Scientist: The target is UDP-N-acetylglucosamine transferase subunit ALG13: MIFVTVGSVMPFNRLIETMDRWAAARPEVKVFAQIGGGDEPHHMRWARSVTPAEFADLVAKSTIIVAHAGMGSIISAAEAGKTIVILPRFASLKEHTTDHQVHTAKRFMDRPGIHVAMSDNELPEAIDAAMSSVGAAHQLLPRTAPDAFVARIRAVLLSGASARQSNQS

The starting nanobody, numbered sequentially along its chain, is: EVQLVESGGGLVQAGGSLGLSCSASGLTFSDAWNGWYRQAPGKQREFVARISPDGHTGYADTVKGRFTISRDNAKNTVYLQMNSLKPEDTAVYYCSSDDRPLGEYWGQGTLVTVSS

A model of the two together, with the target as the first chain:
């Protein structure tokens, strides 16, 4: 199962529409999307919001996570030992008040277990790469995130002022 | 209490057709994601077809063009029409219904045997 999350209430239709097309071409793959205030997809299951307990269960049951480039989603995936694909929100598209998620995405471009799509056109290939990497590395990864991996993510966040800008939503 | 019951399984010759149905009690299919899965002996259960609440369909590549999923909301029944059957379609066929991200319901299965 793929778990898709856009955060709490803000729509991210560029992510959801791209995922809906991806899921339509792969009907055998179960996809669940938390869509907030966004448009309703047709080829994947969805809810507008999930409780913290439901979120933890969806993360635990997922093969990969596909999310906005928010630090909450990245940290949650890392703590659960899950591979994540991120797509940043753009201020120019009125998806966010700033381009903070673009900076976050760029900082994680070369991190193991994190796949970055800088545009919706790149997202299908990033998802396919993430799915392949889980199949190849499943026997070598722990069930929970290694403390060193989580520490490296936190260190990237704290090395500059970007942590203060991370959650503009 | 939710119960799903498949019917229409049996023995059919290769190239033939067979129609499966799945009826529910305790669940309204029009509000749910409905699917068909199959399991051949010694193999994992595999996806066959799905239908969304708004009627969008999807198929496994191995059955696309030969199988058709449909739903009759008035009868609370999901169908699988299987045409141009092959020996590799031999399996136990299960219907599924899923109206929540954490809840799935399964029938007991109906056997389809395709002889060469």
């Amino acid at each position: 199962m793929i778990f898709v999350t856009v955060g709490s209430v803000m729509p991210f239709n560029r992510l959801i529409e791209t995922m809906d097309r991806w899921a339509a071409a792969r009907p055998e793959v179960k996809v669940f999307a938390q869509i907030g205030g966004g448009d309703e997809p047709h080829h994947m299951r969805w809810a507008r919001s999930v409780t913290p307990a439901e979120f933890a269960d969806l993360v635990a049951k997922s093969t990969i996570i596909v999310a906005h480039a928010g630090m909450g989603s990245i940290i949650s995936a890392a703590e659960a030992g899950k591979t994540i694909v991120i797509l940043p929100r753009f201020a120019s598209l009125k998806e966010h008040t700033t381009d903070h998620q673009v900076h976050t995405a760029k900082r994680f471009m070369d991190r193991p277990g994190i796949h970055v799509a800088m545009s919706d056109n790149e997202l299908p290939e990033a998802i396919d790469a993430a799915m392949s990497s889980v199949g190849a590395a499943h026997q070598l990864l722990p069930r929970t995130a290694p403390d060193a991996f989580v520490a490296r993510i936190r260190a990237v966040l704290l090395s500059g002022a970007s942590a203060r800008q991370s959650n503009q939503s | 209490e939710v119960q799903l019951v498949e019917s229409g399984g049996g023995l059919v010759q290769a190239g033939g057709s067979l129609g499966l149905s799945c009826s529910a009690s305790g669940l309204t299919f029009s509000d749910a994601w409905n699917g068909w899965y199959r399991q051949a002996p010694g193999k994992q259960r595999e996806f066959v077809a799905r239908i969304s609440p708004d009627g969008h369909t999807g198929y496994a590549d191995t059955v696309k063009g030969r199988f058709t999923i449909s739903r009759d909301n008035a009868k609370n029944t999901v169908y699988l029409q299987m045409n141009s059957l092959k020996p590799e379609d031999t399996a136990v066929y299960y219907c599924s219904s899923d109206d929540r991200p954490l809840g799935e319901y399964w029938g007991q299965g109906t056997l389809v045997t395709v002889s060469s």

Colleague: All structures and binding effects here are computed, and would need confirming by experiment.

Scientist: Does G58→D in the binder's CDR2 favour or disfavour binding?

Colleague: It strongly disfavours predicted binding. G58 just grazes target P27, and with aspartate the binder cannot be placed reliably. Perhaps there is little room for a side chain. The starting design remains the running best.

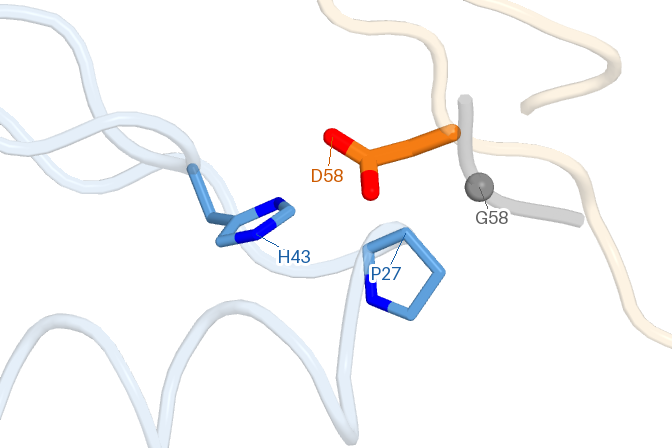
G58→D near target P27 and H43, with the old residue gray, the new orange and the target's blue. Throughout, dashed lines are the polar contacts of just the one model drawn; the text follows the consensus of the predictions, so the two can differ.

Scientist: Should the G58→Y, D98→Y mutant bind worse than the running best?

Colleague: Yes, it is predicted to be far worse. D98 in CDR3 loses the charge that paired with target R45, and no dependable binding arrangement emerges. Replacing G58 could be enough to explain that.

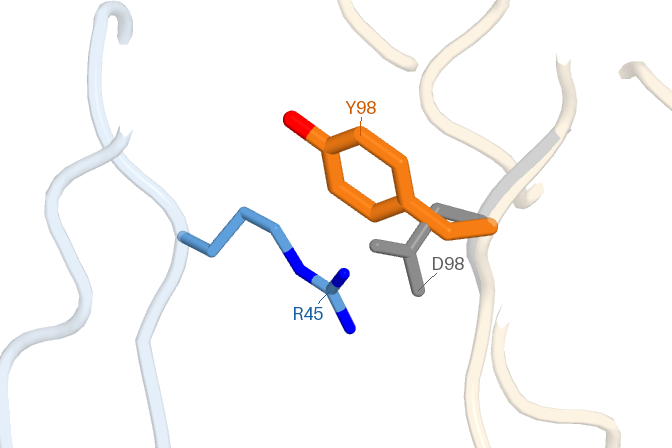
D98→Y beside target R45, with the mutant laid onto the earlier pose.

Scientist: Does the H56→Y, P101→H mutant bind better or worse?

Colleague: Better; predicted binding improves, making it the running best. In CDR2, Y56 rests against target H42 and H43 as histidine did, while position 101 has no lasting contact either way. The larger ring may fit better, but neither change is isolated.

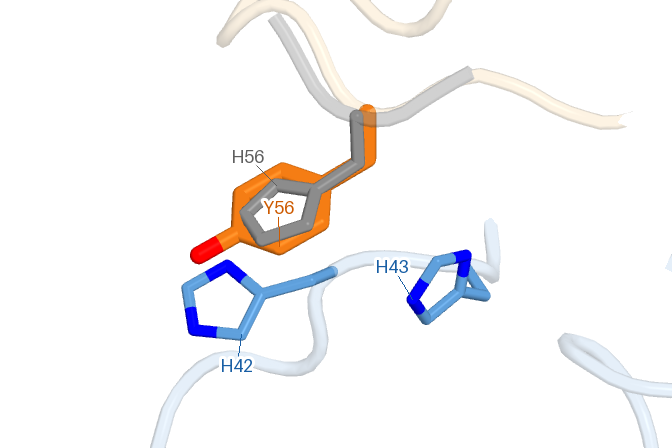
H56→Y beside target H42 and H43.

Scientist: Does N34→M in CDR1 reduce binding?

Colleague: No, it increases computed binding and is kept. Neither residue steadily touches the target, so the effect is probably indirect, perhaps through loop positioning. Binder D98 gains a salt bridge to target K30 and binder L102 settles against target F32 and L58, although binder D54 loses its hydrogen bond to target H42.

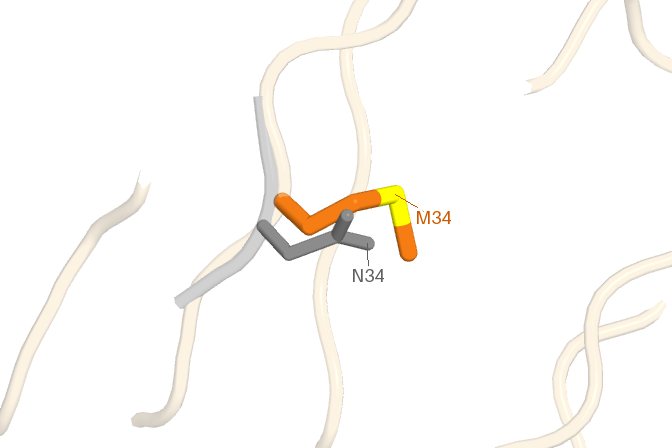
N34→M, with no target residue close enough to draw.

Scientist: Do Y56→Q, R100→W and H101→N together favour binding?

Colleague: They greatly disfavour it in the predictions. Q56 still meets both target histidines, and N101 remains marginal. W100 covers target F32, V50, E54 and L58, where arginine made little contact, while binder L102 leaves target F32. These contacts don't explain so large a drop.

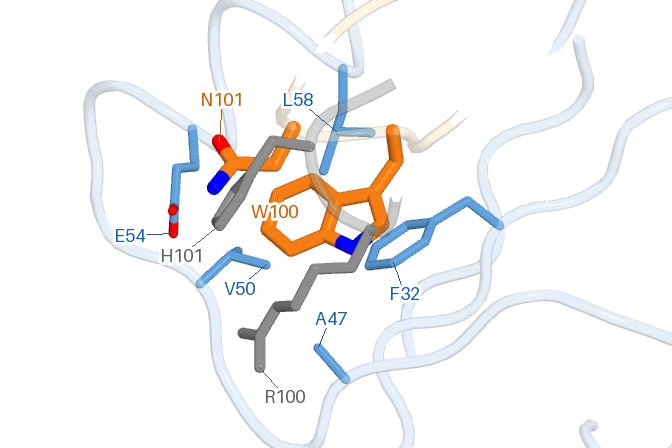
R100→W and H101→N near target F32, V50, E54 and L58, with the old binder laid onto the new pose.

Scientist: Should we expect weaker binding from P53→H, R100→G and H101→V?

Colleague: Yes, modelled binding is worse than the running best. Position 53 stays off the target and position 100 only skims it. V101 gains hydrophobic contact with target F32 and L58, but binder L102 leaves target F32, and binder D98 loses its salt bridge to target R45. Glycine may also loosen CDR3.

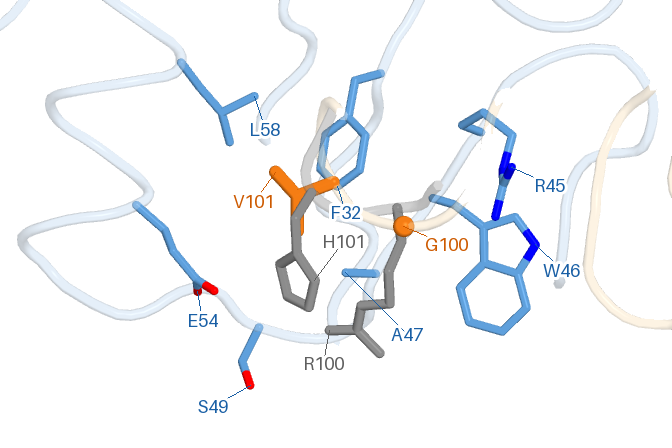
H101→V and R100→G near target F32, R45, E54 and L58.

Scientist: I'm considering ordering T57→L, in CDR2. Is it better or worse?

Colleague: Worse; predicted binding drops. Both residues merely brush target H43, and binder D98 even gains packing against target R45, so the contacts offer no clear reason.

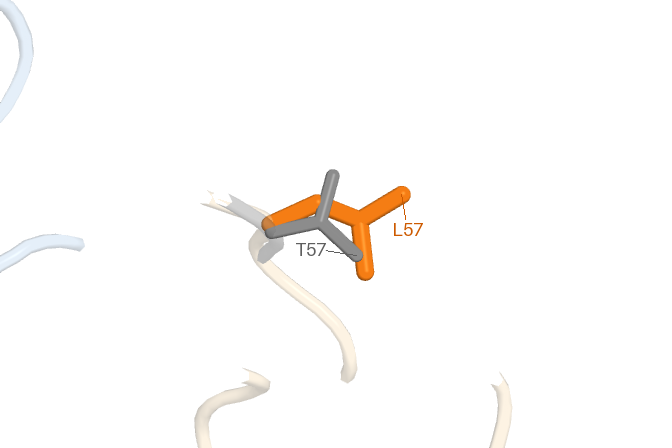
T57→L, with no target residue near enough to show.

Scientist: Do D54→G and H101→V reduce binding?

Colleague: Yes, they reduce computed binding. Position 54 has no stable contact before or after, and valine gives up histidine's faint touch on target E54 and K61. Binder L102 also comes away from target F32 and L58, and that lost hydrophobic packing may be the cost.

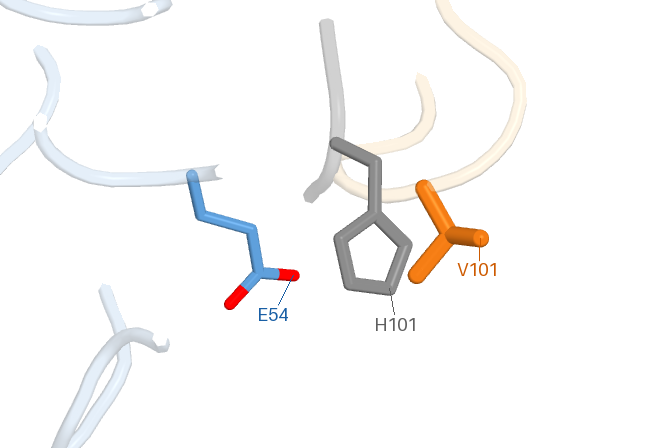
H101→V near target E54.

Scientist: How do D99→Y, H101→V and G103→S, all in CDR3, affect binding?

Colleague: They favour predicted binding and give a new running best. This time V101 nestles against target F32, E54 and L58, and the backbones of binder R100 and V101 hydrogen-bond to target R45. Binder D98 now lies against target K30 and R45 but loses its R45 salt bridge, and binder L102 leaves target F32. Y99 and S103 make no persistent contact. Since valine also appeared in poorer mutants, they may help by shaping the loop.

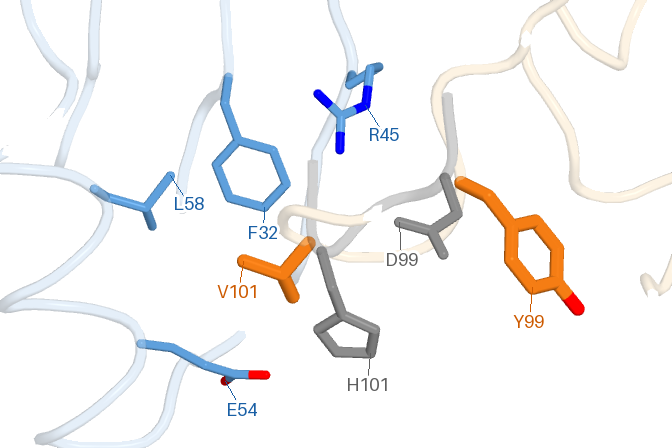
H101→V and D99→Y near target F32, R45, E54 and L58.

Scientist: Should the S52→N, Y99→H, L102→M mutant bind worse than that?

Colleague: Yes, it is expected to bind worse. N52 adds a hydrogen bond to the backbone of target H42, and position 99 stays unengaged. M102 keeps target L58 and K61 but trades D57 for M1. Leucine may fit this helical surface better, though the other changes could be responsible.

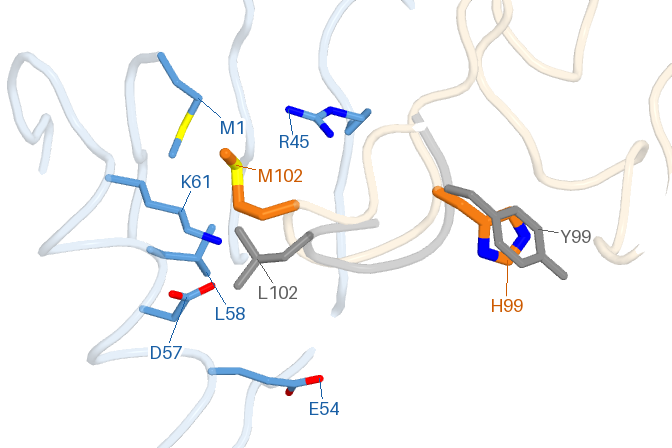
L102→M and Y99→H near target M1, D57, L58 and K61.

Scientist: Is Y59→H, in CDR2, better or worse?

Colleague: Neither; predicted binding is about the same. Either ring only grazes target P27, suggesting little is at stake. Y59 stays.

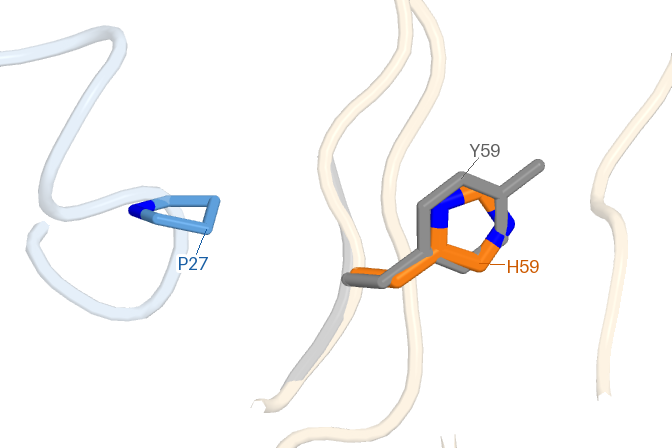
Y59→H beside target P27.

Scientist: Do Y56→S and L102→V weaken binding?

Colleague: Yes, modelled binding weakens. Small serine scarcely reaches target H42 and H43, which tyrosine covered. V102 still lies against target D57 and L58, but a backbone hydrogen bond replaces its packing on target K61. Binder D54 regains its hydrogen bond to target H42, apparently too little to offset the shorter side chains.

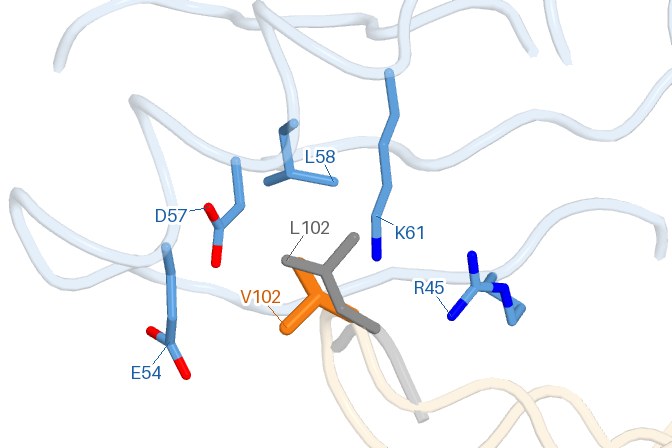
L102→V near target D57, L58 and K61.

Scientist: Do R50→Y, R100→K and V101→I favour or disfavour binding?

Colleague: They are predicted to do neither, so the running best stands. In CDR2, R50 hydrogen-bonded to the backbones of target P27 and H43; tyrosine still leans on P27 and bonds to H43. Binder positions 100 and 101 lose their backbone bonds to target R45, but I101 adds contact with target A47, and binder D98 regains its salt bridge to R45. The gains and losses may cancel.

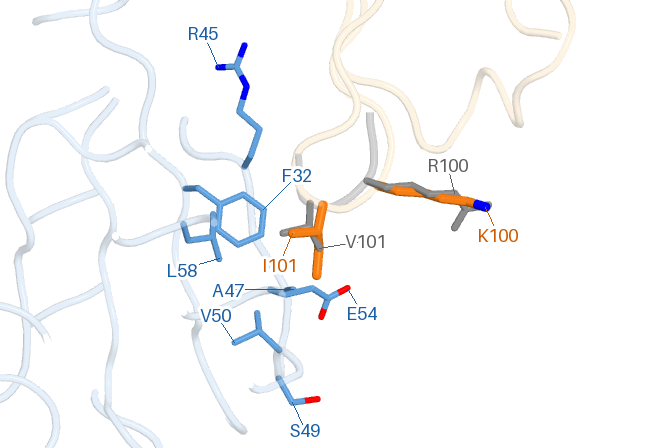
V101→I and R100→K near target F32, R45, A47, E54 and L58.

Scientist: Should W33→H, S52→N and Y99→F together bind worse than the running best?

Colleague: Yes, far worse by prediction. W33 in CDR1 spans target H43, M44 and R45, whereas histidine reaches only R45. Binder D98 also loses packing against target K30, and F99 stays out of contact. Binder N52 and D54 gain hydrogen bonds to target H42. Losing the broad tryptophan ring is the likeliest cause, though it isn't isolated.

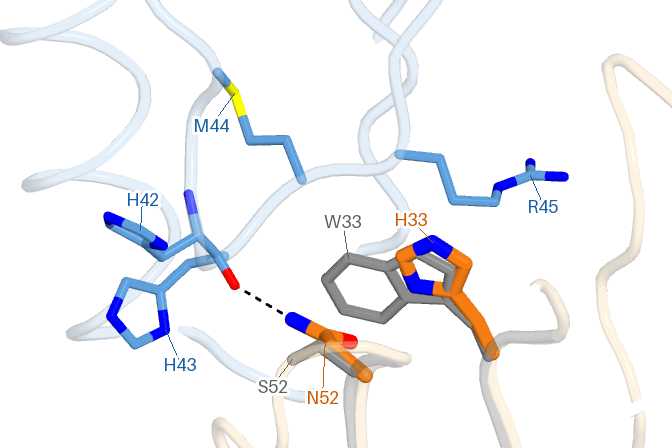
W33→H and S52→N beside target H42, H43, M44 and R45.

Scientist: Would a P53→T mutant bind better or worse?

Colleague: Neither; computed binding holds. This CDR2 position makes no sustained contact with either residue, and proline is retained.

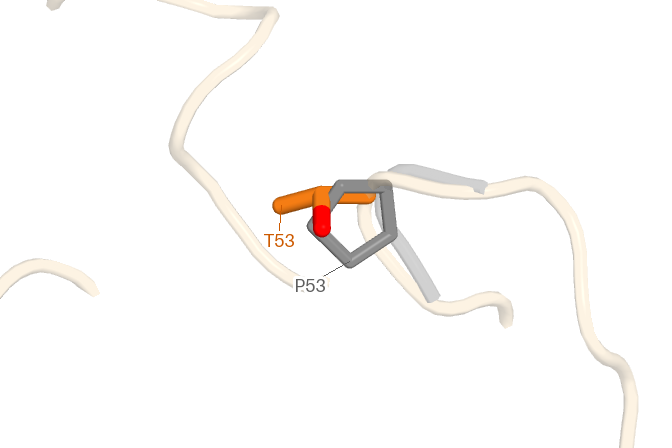
P53→T, with no target residue within drawing range.

Scientist: Do R50→L and Y99→E reduce binding?

Colleague: Yes, they reduce predicted binding. Leucine still meets target P27, but its side chain cannot hydrogen-bond as arginine and tyrosine did, which may matter. E99 remains off the target. Binder R100 loses its backbone bond to target R45, while binder D98 trades packing on target K30 for a salt bridge to R45. Either change could contribute.

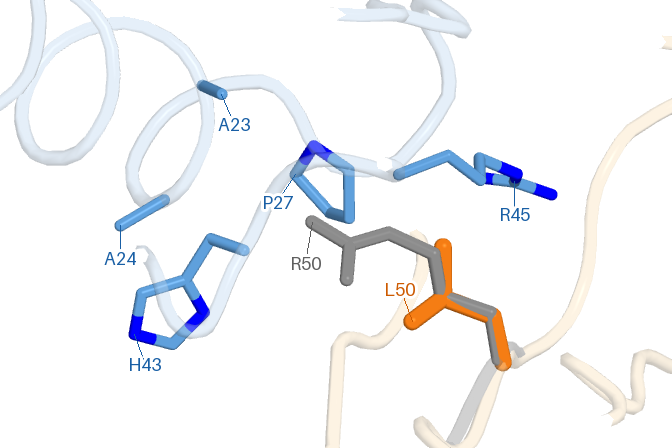
R50→L near target A23, P27, H43 and R45.

Scientist: Which design comes out best overall?

Colleague: The one carrying N34→M, H56→Y, D99→Y, P101→V and G103→S. Its interface is confidently modelled, and it is predicted to bind far better than the start: EVQLVESGGGLVQAGGSLGLSCSASGLTFSDAWMGWYRQAPGKQREFVARISPDGYTGYADTVKGRFTISRDNAKNTVYLQMNSLKPEDTAVYYCSSDYRVLSEYWGQGTLVTVSS

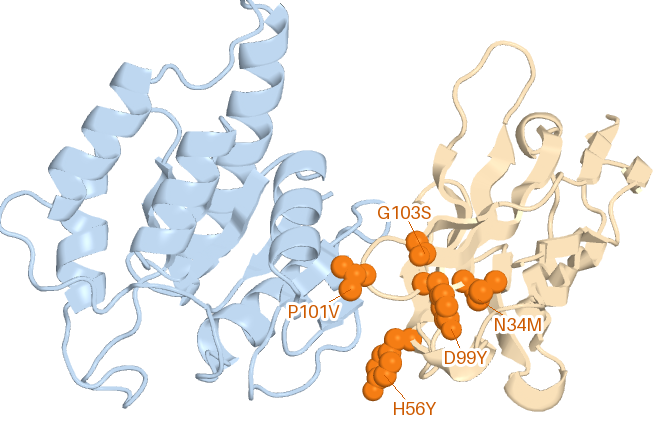
The final complex, with the target pale blue, the binder pale orange and side chains that differ from the start as orange spheres.

Scientist: So what does this target want from a binder?

Colleague: The predictions favour broad aromatics at binder positions 33 and 56, covering target H42 through R45. They also favour a hydrogen-bond donor at binder position 50 near target P27 and H43, with framework F47 against target P27 and E28. In CDR3, acidic D98 and E104 pair with target K30, while branched hydrophobic residues at 101 and 102 cover target F32 and the helix around L58. Binder M34 helps without steady contact.

They argue against replacing binder G58 with something charged or bulky, putting leucine at 57 and, less certainly, shrinking 33, 56 or 102 or making 50 purely hydrophobic. An extra contact does not by itself improve predicted binding, so each change is best judged by what happens across the whole interface.